User: The target is a helix-turn-helix domain-containing protein from Lactobacillales.

Target sequence: MDVQKVQDNIKKVRTAKGVTQRALANYLGITEMSYSRLENQNERVDSIQLYKIAKFLNVDLDIFFNEKLTESVVYNLKIKPKKEGVS

Starting nanobody, numbered sequentially along the chain: QVQLVESGGGLVQAGGSLRLSCTASGYTLSGFFVAWYRQAPGKERELVAAIYRGDITLYADSVKGRFTISRDNTKNTVSLQMDSLKPEDTAVYYCNAVRGSASYPEDYIFWGQGTQVTVSS

Predicted starting complex, target first:
């Protein structure tokens, strides 16, 4: 699997969950610009950052390596939005 | 207790081959995301190759077609076969193993001490 596809899958899941790049950057202890490069640069893959991103997004790392699993997660978030209330 | 031990580094002429091995004690690597990183003098450490679940592999573009990562669960070992070596591949190579997910509260992150690879022109 290409590194670019892994990065695309991260972006899809993050966006579908409504998580900002800033939120993940803060969690990782890096700048928002550095996080943006992590999602968009073809040759930058960090196993520790991948693991932490999965943990923050509350998904298993496996989904980033499987485009169909990623699309299933995104689809379910669009048709079953969480309505647990923020009261 | 848990240790990753790298081996197989050395001096080789350009065009030659080396095989690096990373062996774990204390834990089974089969469930880990295992990666080889390298760091040349004056450069940042970079990912070279990684293997997950035995058949999911990642390679840096600079090594695609030349390097092959593989796993031998009977020896609890992950190997990096390096062919067609270039002087630009000269670096210290580190083994890294990571396991954890939202389903497991504990994080397992391990590093080896590194093995030197030197490719002469």

All structures and binding effects discussed here are computed predictions, not measurements.

What does G100Y do in the nanobody's CDR3?

Advisor: It is predicted to be helpful. The starting design has no reliable pose, whereas Tyr100 settles against the target's Tyr51, Ala54, Lys55 and Val59, and forms a backbone-to-backbone hydrogen bond with target Leu61. The ring probably covers a helix-end surface that glycine cannot. This design becomes the running best.

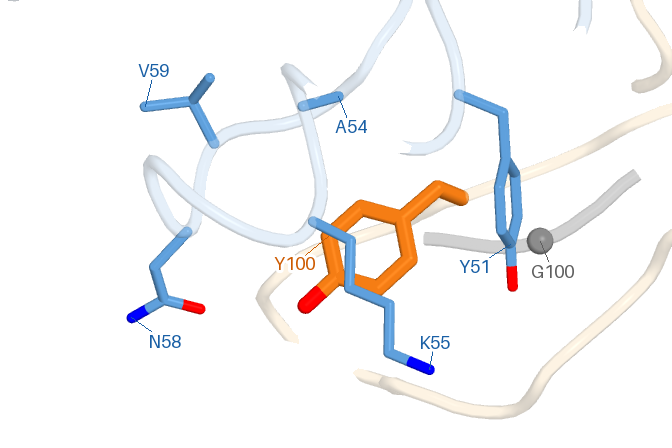
G100Y beside target Tyr51, Ala54, Lys55 and Val59, with the old residue gray, the new one orange and the target's residues blue. The close-ups each come from a single predicted structure, whose polar contacts are dashed; the text follows the consensus of the predictions, so the two can differ.

User: What about Y52H in CDR2?

Advisor: This mutation is predicted to be helpful, and it is kept. Like tyrosine, His52 rests on the target's Asp62 and Phe65, but it also hydrogen-bonds to Asp62, perhaps because the shorter ring places a donor well. Elsewhere, binder Leu47 gains contact with target Asp46, while binder Tyr59 and Asp61 reach target Arg44 through a backbone hydrogen bond and a salt bridge, respectively.

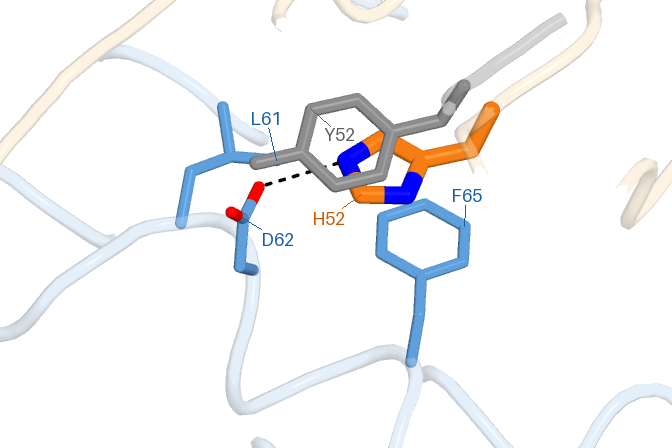
Y52H with target Leu61, Asp62 and Phe65.

User: And Y108F in CDR3?

Advisor: Removing the hydroxyl is predicted to be harmless, with no gain either. Both rings only graze the target's Tyr51. Binder Lys64 moves away from the like-charged target Arg44, to no evident benefit. The running best keeps Tyr108.

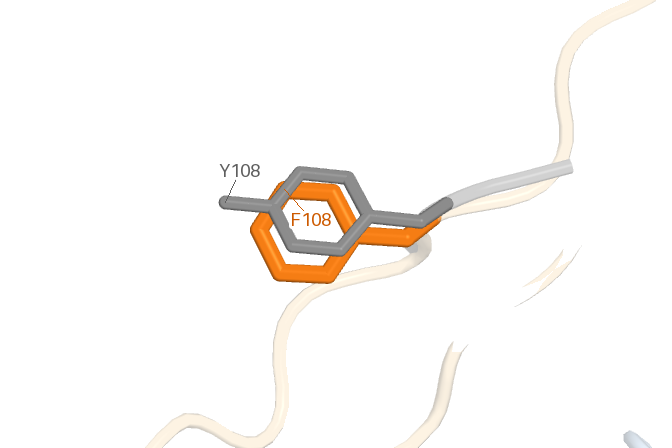
Y108F, with no target residue close enough to be drawn.

User: What happens with Y100D?

Advisor: It is predicted to be very harmful. Tyrosine's contacts with target Tyr51, Ala54, Lys55, Val59 and Leu61 give way to a design with no dependable pose. A short, charged side chain is probably a poor cover for this largely nonpolar patch, even with a lysine nearby. Tyr100 stays.

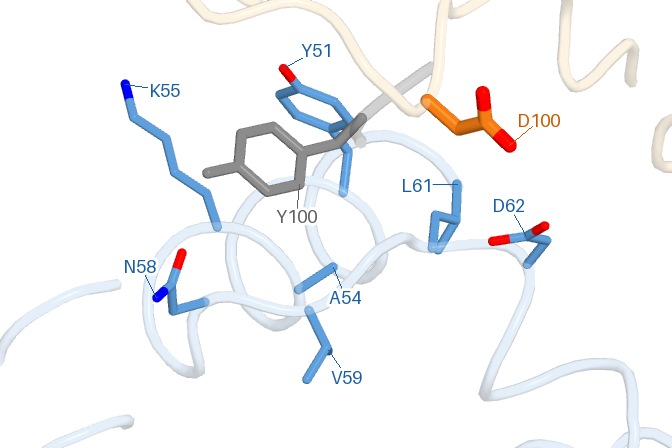
Y100D among target Tyr51, Ala54, Lys55, Val59 and Leu61.

User: How does S101R fare, one position along?

Advisor: Arginine is predicted to be helpful here and joins the running best. Ser101 hydrogen-bonds to the target's Asp60, while Arg101 lies against that residue instead. A positive charge near an acid may be favorable, but no salt bridge appears, so the contacts only partly explain the gain.

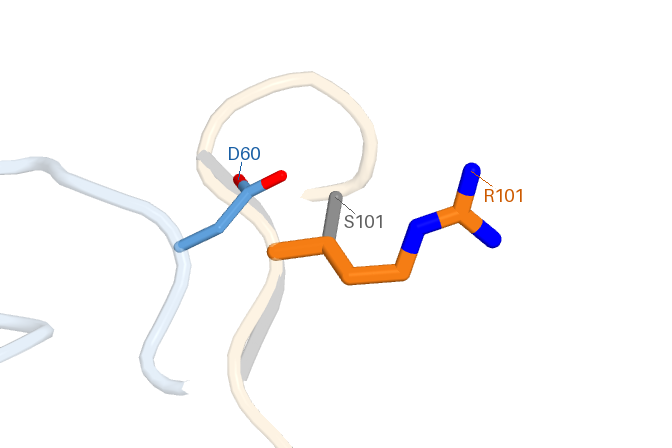
S101R next to target Asp60.

User: What if F33I in CDR1, I56S in CDR2 and Y108A in CDR3 come together?

Advisor: The combination is predicted to be very harmful and is dropped. Beforehand, binder Phe33 sits on target Ser47, Leu50 and Phe65, binder Ile56 on target Met1 and Phe65, and binder Tyr108 just brushes target Tyr51. Afterward, no pose is convincing. Lost nonpolar surface is a plausible cause, but no single mutation can be blamed.

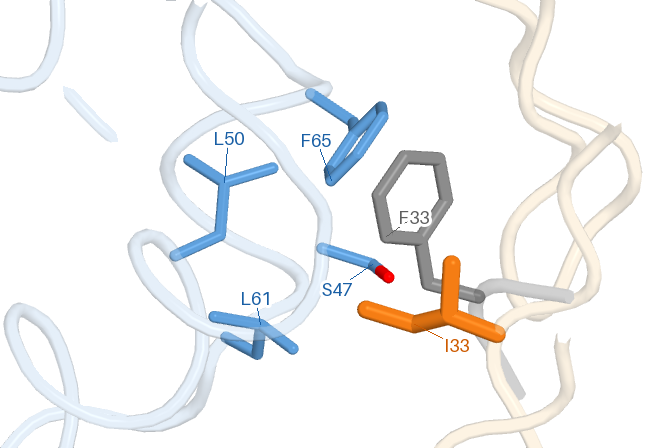
F33I with target Ser47, Leu50, Leu61 and Phe65.

User: And F33L by itself?

Advisor: That is predicted to be helpful. Leu33 retains the contacts with target Ser47, Leu50 and Phe65 and adds target Leu61. Its shape may fit this hydrophobic cluster better than a flat ring does. Leu33 is carried forward.

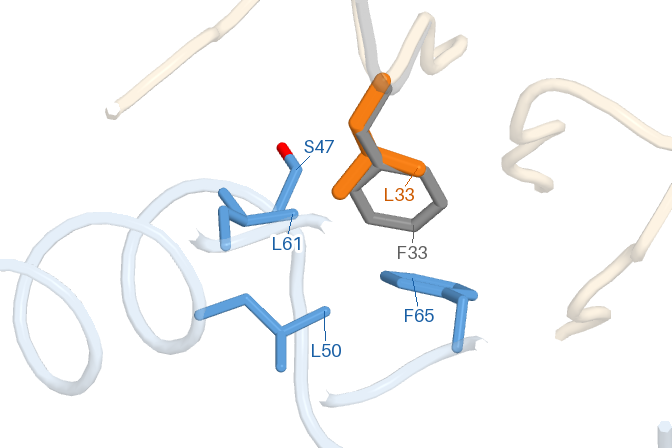
F33L with target Ser47, Leu50, Leu61 and Phe65.

User: What does I56T do?

Advisor: The swap is predicted to be harmless, leaving the design about level. Threonine is branched like isoleucine and keeps a methyl group, which may be why it still meets the target's Met1 and Phe65. The running best retains Ile56.

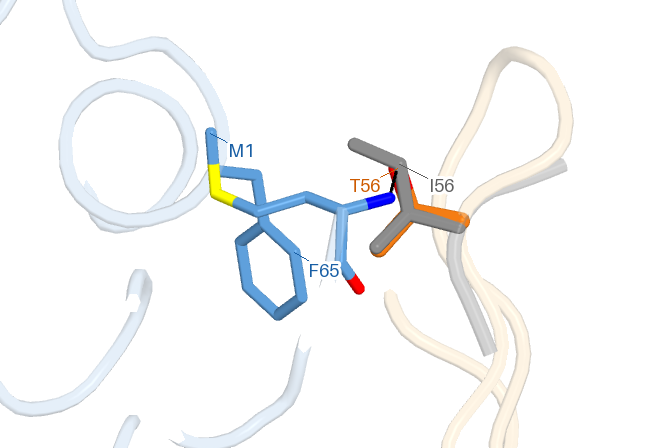
I56T beside target Met1 and Phe65.

User: How about H52G with two CDR3 mutations, A102S and I109Y?

Advisor: Together they are predicted to be very harmful. Gly52 loses the hydrogen bond to target Asp62 and hardly reaches target Phe65. Ala102 lies on target Asn58 and Val59 and bonds through its backbone to Asp60, whereas Ser102 only skims Val59 and Asp60. Tyr109 loses isoleucine's contact with target Tyr51.

Binder Arg53 gains packing against target Asp62, but the links to target Arg44 disappear. With so much loosened at once, the cause cannot be isolated, and none of the three is kept.

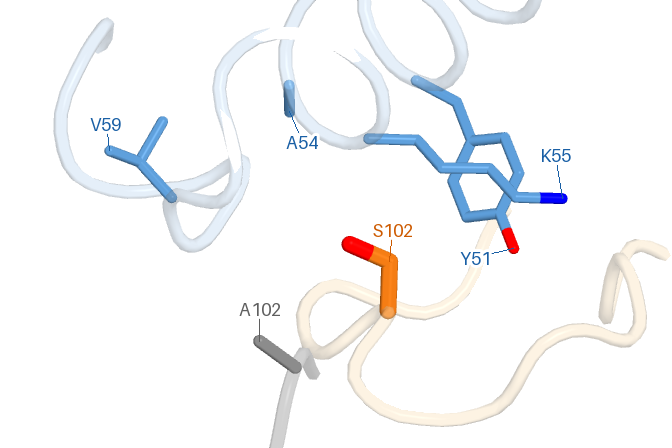
A102S with target Tyr51, Ala54, Lys55 and Val59, the old binder laid onto the new pose.

User: What about A102P?

Advisor: Proline is predicted to be harmless, but no improvement. It rests on target Asn58, Val59 and Asp60, though without alanine's backbone hydrogen bond, as fits a residue lacking an amide hydrogen. Binder Arg101 also leaves target Asp60, and binder Lys64 leaves target Arg44. Proline's packing may offset the losses. Ala102 stays in the running best.

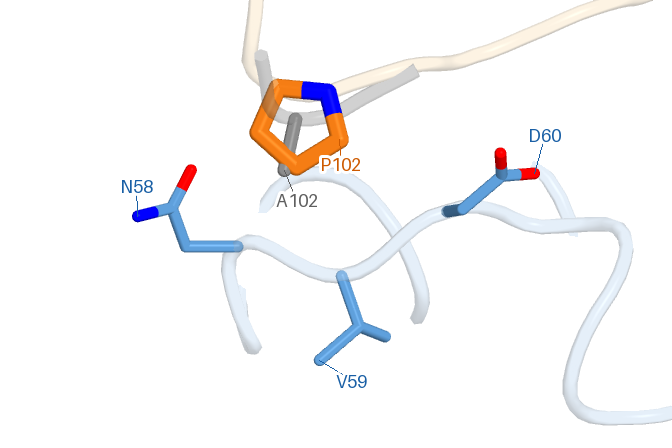
A102P against target Asn58, Val59 and Asp60.

User: What do L33F, R53Y in CDR2 and Y100F do together?

Advisor: This design is predicted to be very harmful to binding and is set aside. Phe33 gives up target Leu61, Tyr53 loses arginine's salt bridge to target Asp62, and binder Leu47 leaves target Asp46. Phe100 keeps all of tyrosine's contacts. Phenylalanine at 33 has already fared worse than leucine, and the missing salt bridge may add to that, though the shares are unknown.

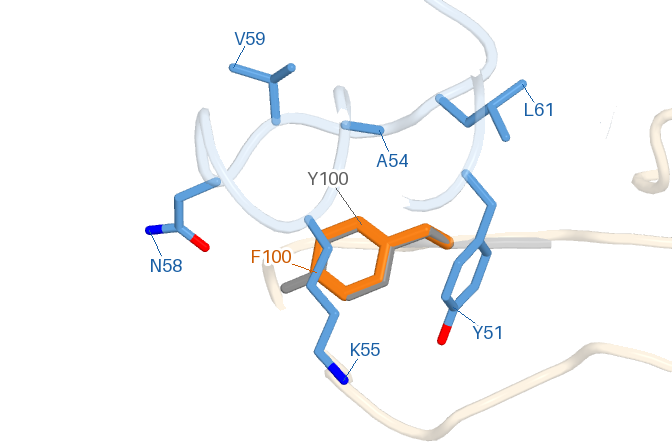
Y100F among target Tyr51, Ala54, Lys55, Val59 and Leu61.

User: And V98E in CDR3?

Advisor: Glutamate there is predicted to be very harmful. Val98 nestles against the target's Ser47 and Tyr51, and with Glu98 the design has no trustworthy pose. Burying a long, charged side chain against this helix is probably costly. Valine stays.

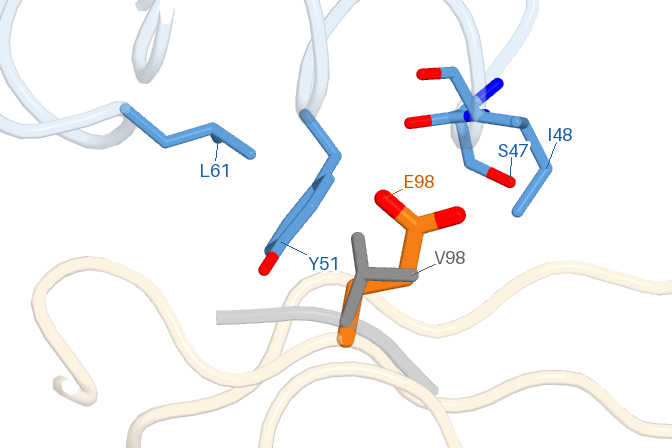
V98E with target Ser47, Ile48, Tyr51 and Leu61, the variant laid onto the earlier design's pose.

User: What comes of G54T and L58F in CDR2, along with A102P?

Advisor: The trio is predicted to be helpful and becomes the running best. Thr54 lightly touches target Phe65, where glycine makes no steady contact. Leu58 meets only target Val3, while Phe58 also reaches target Leu50 and Phe65. Pro102 again trades the backbone bond for packing on target Asp60.

Some contacts go: binder Leu33 with target Leu61, binder Tyr37 with target Asp46, and binder Tyr59 with target Arg44. Since proline alone changes little, the CDR2 pair may contribute, but neither is tested separately.

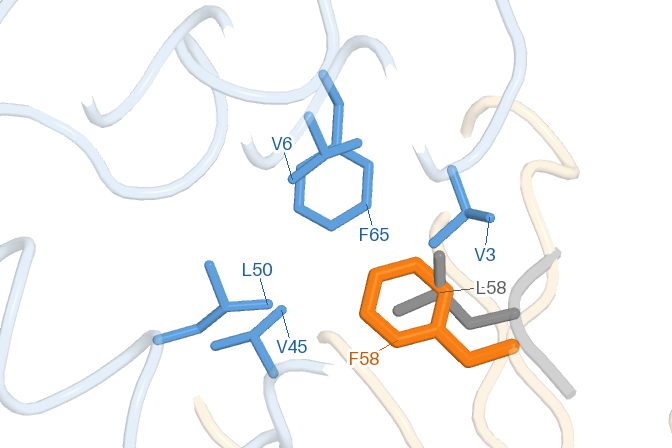
L58F with target Val3, Val6, Val45, Leu50 and Phe65.

User: What does V98Q do?

Advisor: It is predicted to be harmful, so Val98 remains. Gln98 keeps target Ser47 and Tyr51, adds Ile48 and hydrogen-bonds to the Ser47 backbone, while binder Tyr37 gains a bond to target Asp46. However, binder Leu33 leaves target Leu50, binder Leu47 leaves target Asp46, and binder Asn96 loses its bond to target Ser47. As with glutamate, a longer polar side chain seems to disturb a close fit.

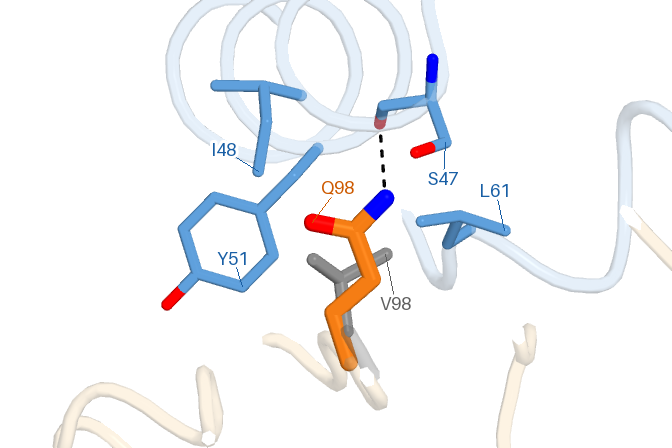
V98Q with target Ser47, Ile48, Tyr51 and Leu61.

User: How about H52L and I56F, plus D107T in CDR3?

Advisor: This set is predicted to be very harmful and is not kept. Leu52 holds on to target Phe65 but loses Asp62, and Phe56 keeps target Met1 but loses Phe65. Asp107 hydrogen-bonds to target Tyr51 and forms a salt bridge with target Lys55, whereas Thr107 merely leans on Tyr51. Binder Tyr37 gains contact with target Asp46, and binder Leu33 loses target Leu50. The missing polar pairs are a likely cause, though the mutations cannot be separated.

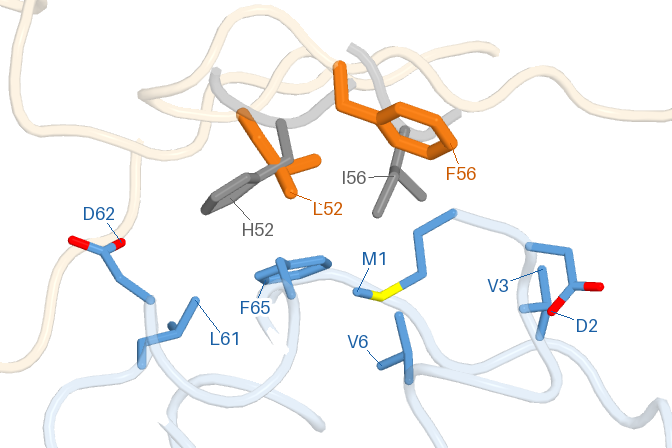
I56F and H52L with target Met1, Val3, Asp62 and Phe65.

User: And F58M?

Advisor: Methionine is predicted to be harmless, with about the same result as phenylalanine. It touches only target Val3, giving up Leu50 and Phe65. Those extra ring contacts therefore seem dispensable, which cautions against crediting them for the earlier gain. The running best keeps Phe58.

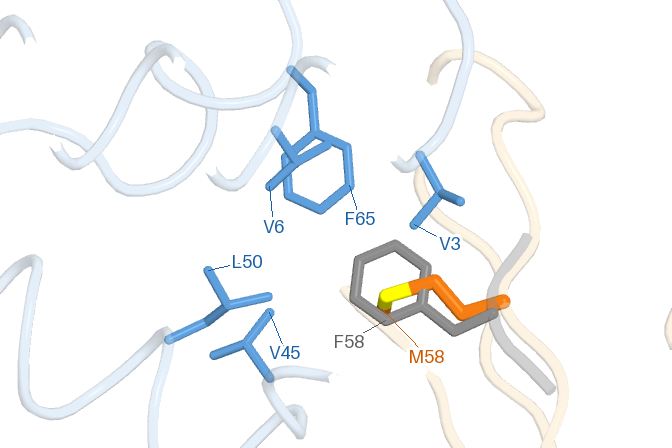
F58M with target Val3, Val6, Val45, Leu50 and Phe65.

User: What about R53K?

Advisor: The exchange is predicted to be harmless and brings no advantage. Lysine preserves the salt bridge to the target's Asp62, suggesting that either positive side chain serves. Arg53 stays.

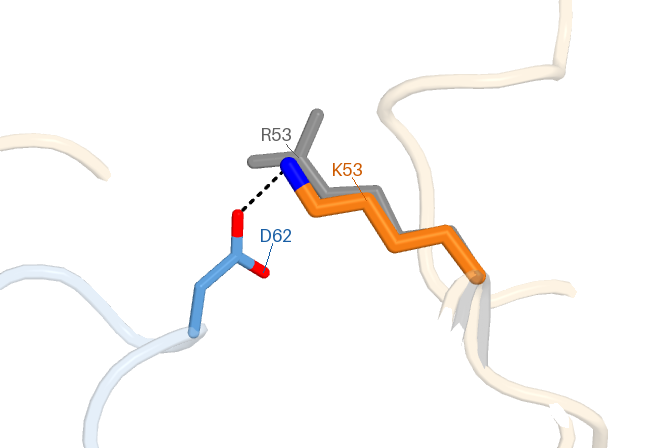
R53K beside target Asp62.

User: Which design is best overall, and what does this target want from a binder?

Advisor: The best carries F33L, Y52H, G54T, L58F, G100Y, S101R and A102P. It is predicted to be far better than the start, with a confidently modelled interface.

Its sequence: QVQLVESGGGLVQAGGSLRLSCTASGYTLSGFLVAWYRQAPGKERELVAAIHRTDITFYADSVKGRFTISRDNTKNTVSLQMDSLKPEDTAVYYCNAVRYRPSYPEDYIFWGQGTQVTVSS

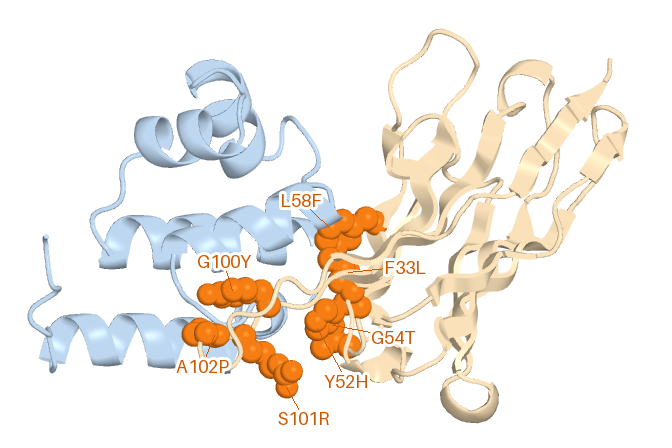
The whole final complex, with the target pale blue, the binder pale orange and the side chains that differ from the start as orange spheres.

The predictions favor nonpolar cover for two target patches. Around the target's Tyr51, they favor an aromatic Tyr100 and a compact Val98, accompanied by Ile109. Around the target's Leu50 and Phe65, they favor leucine over phenylalanine at binder position 33, with Ile56 and Phe58 nearby, though threonine at 56 and methionine at 58 do about as well.

They also favor polar partners for the target's charges: His52 and a positive residue at 53 for target Asp62, and Arg101, which helps when introduced beside target Asp60. Binder Asp107 pairs with target Lys55 and Tyr51, although its individual worth is untested. Binder Tyr37 and Asn96 hydrogen-bond to target Ser47, and framework Leu47 and Trp111 rest on target Asp46 and Ile48, respectively.

The predictions argue against glycine or aspartate at binder position 100, glutamate or glutamine at 98, and combinations that strip away the bonds to target Asp62. Extra contacts at one position are not enough when its neighbors lose theirs.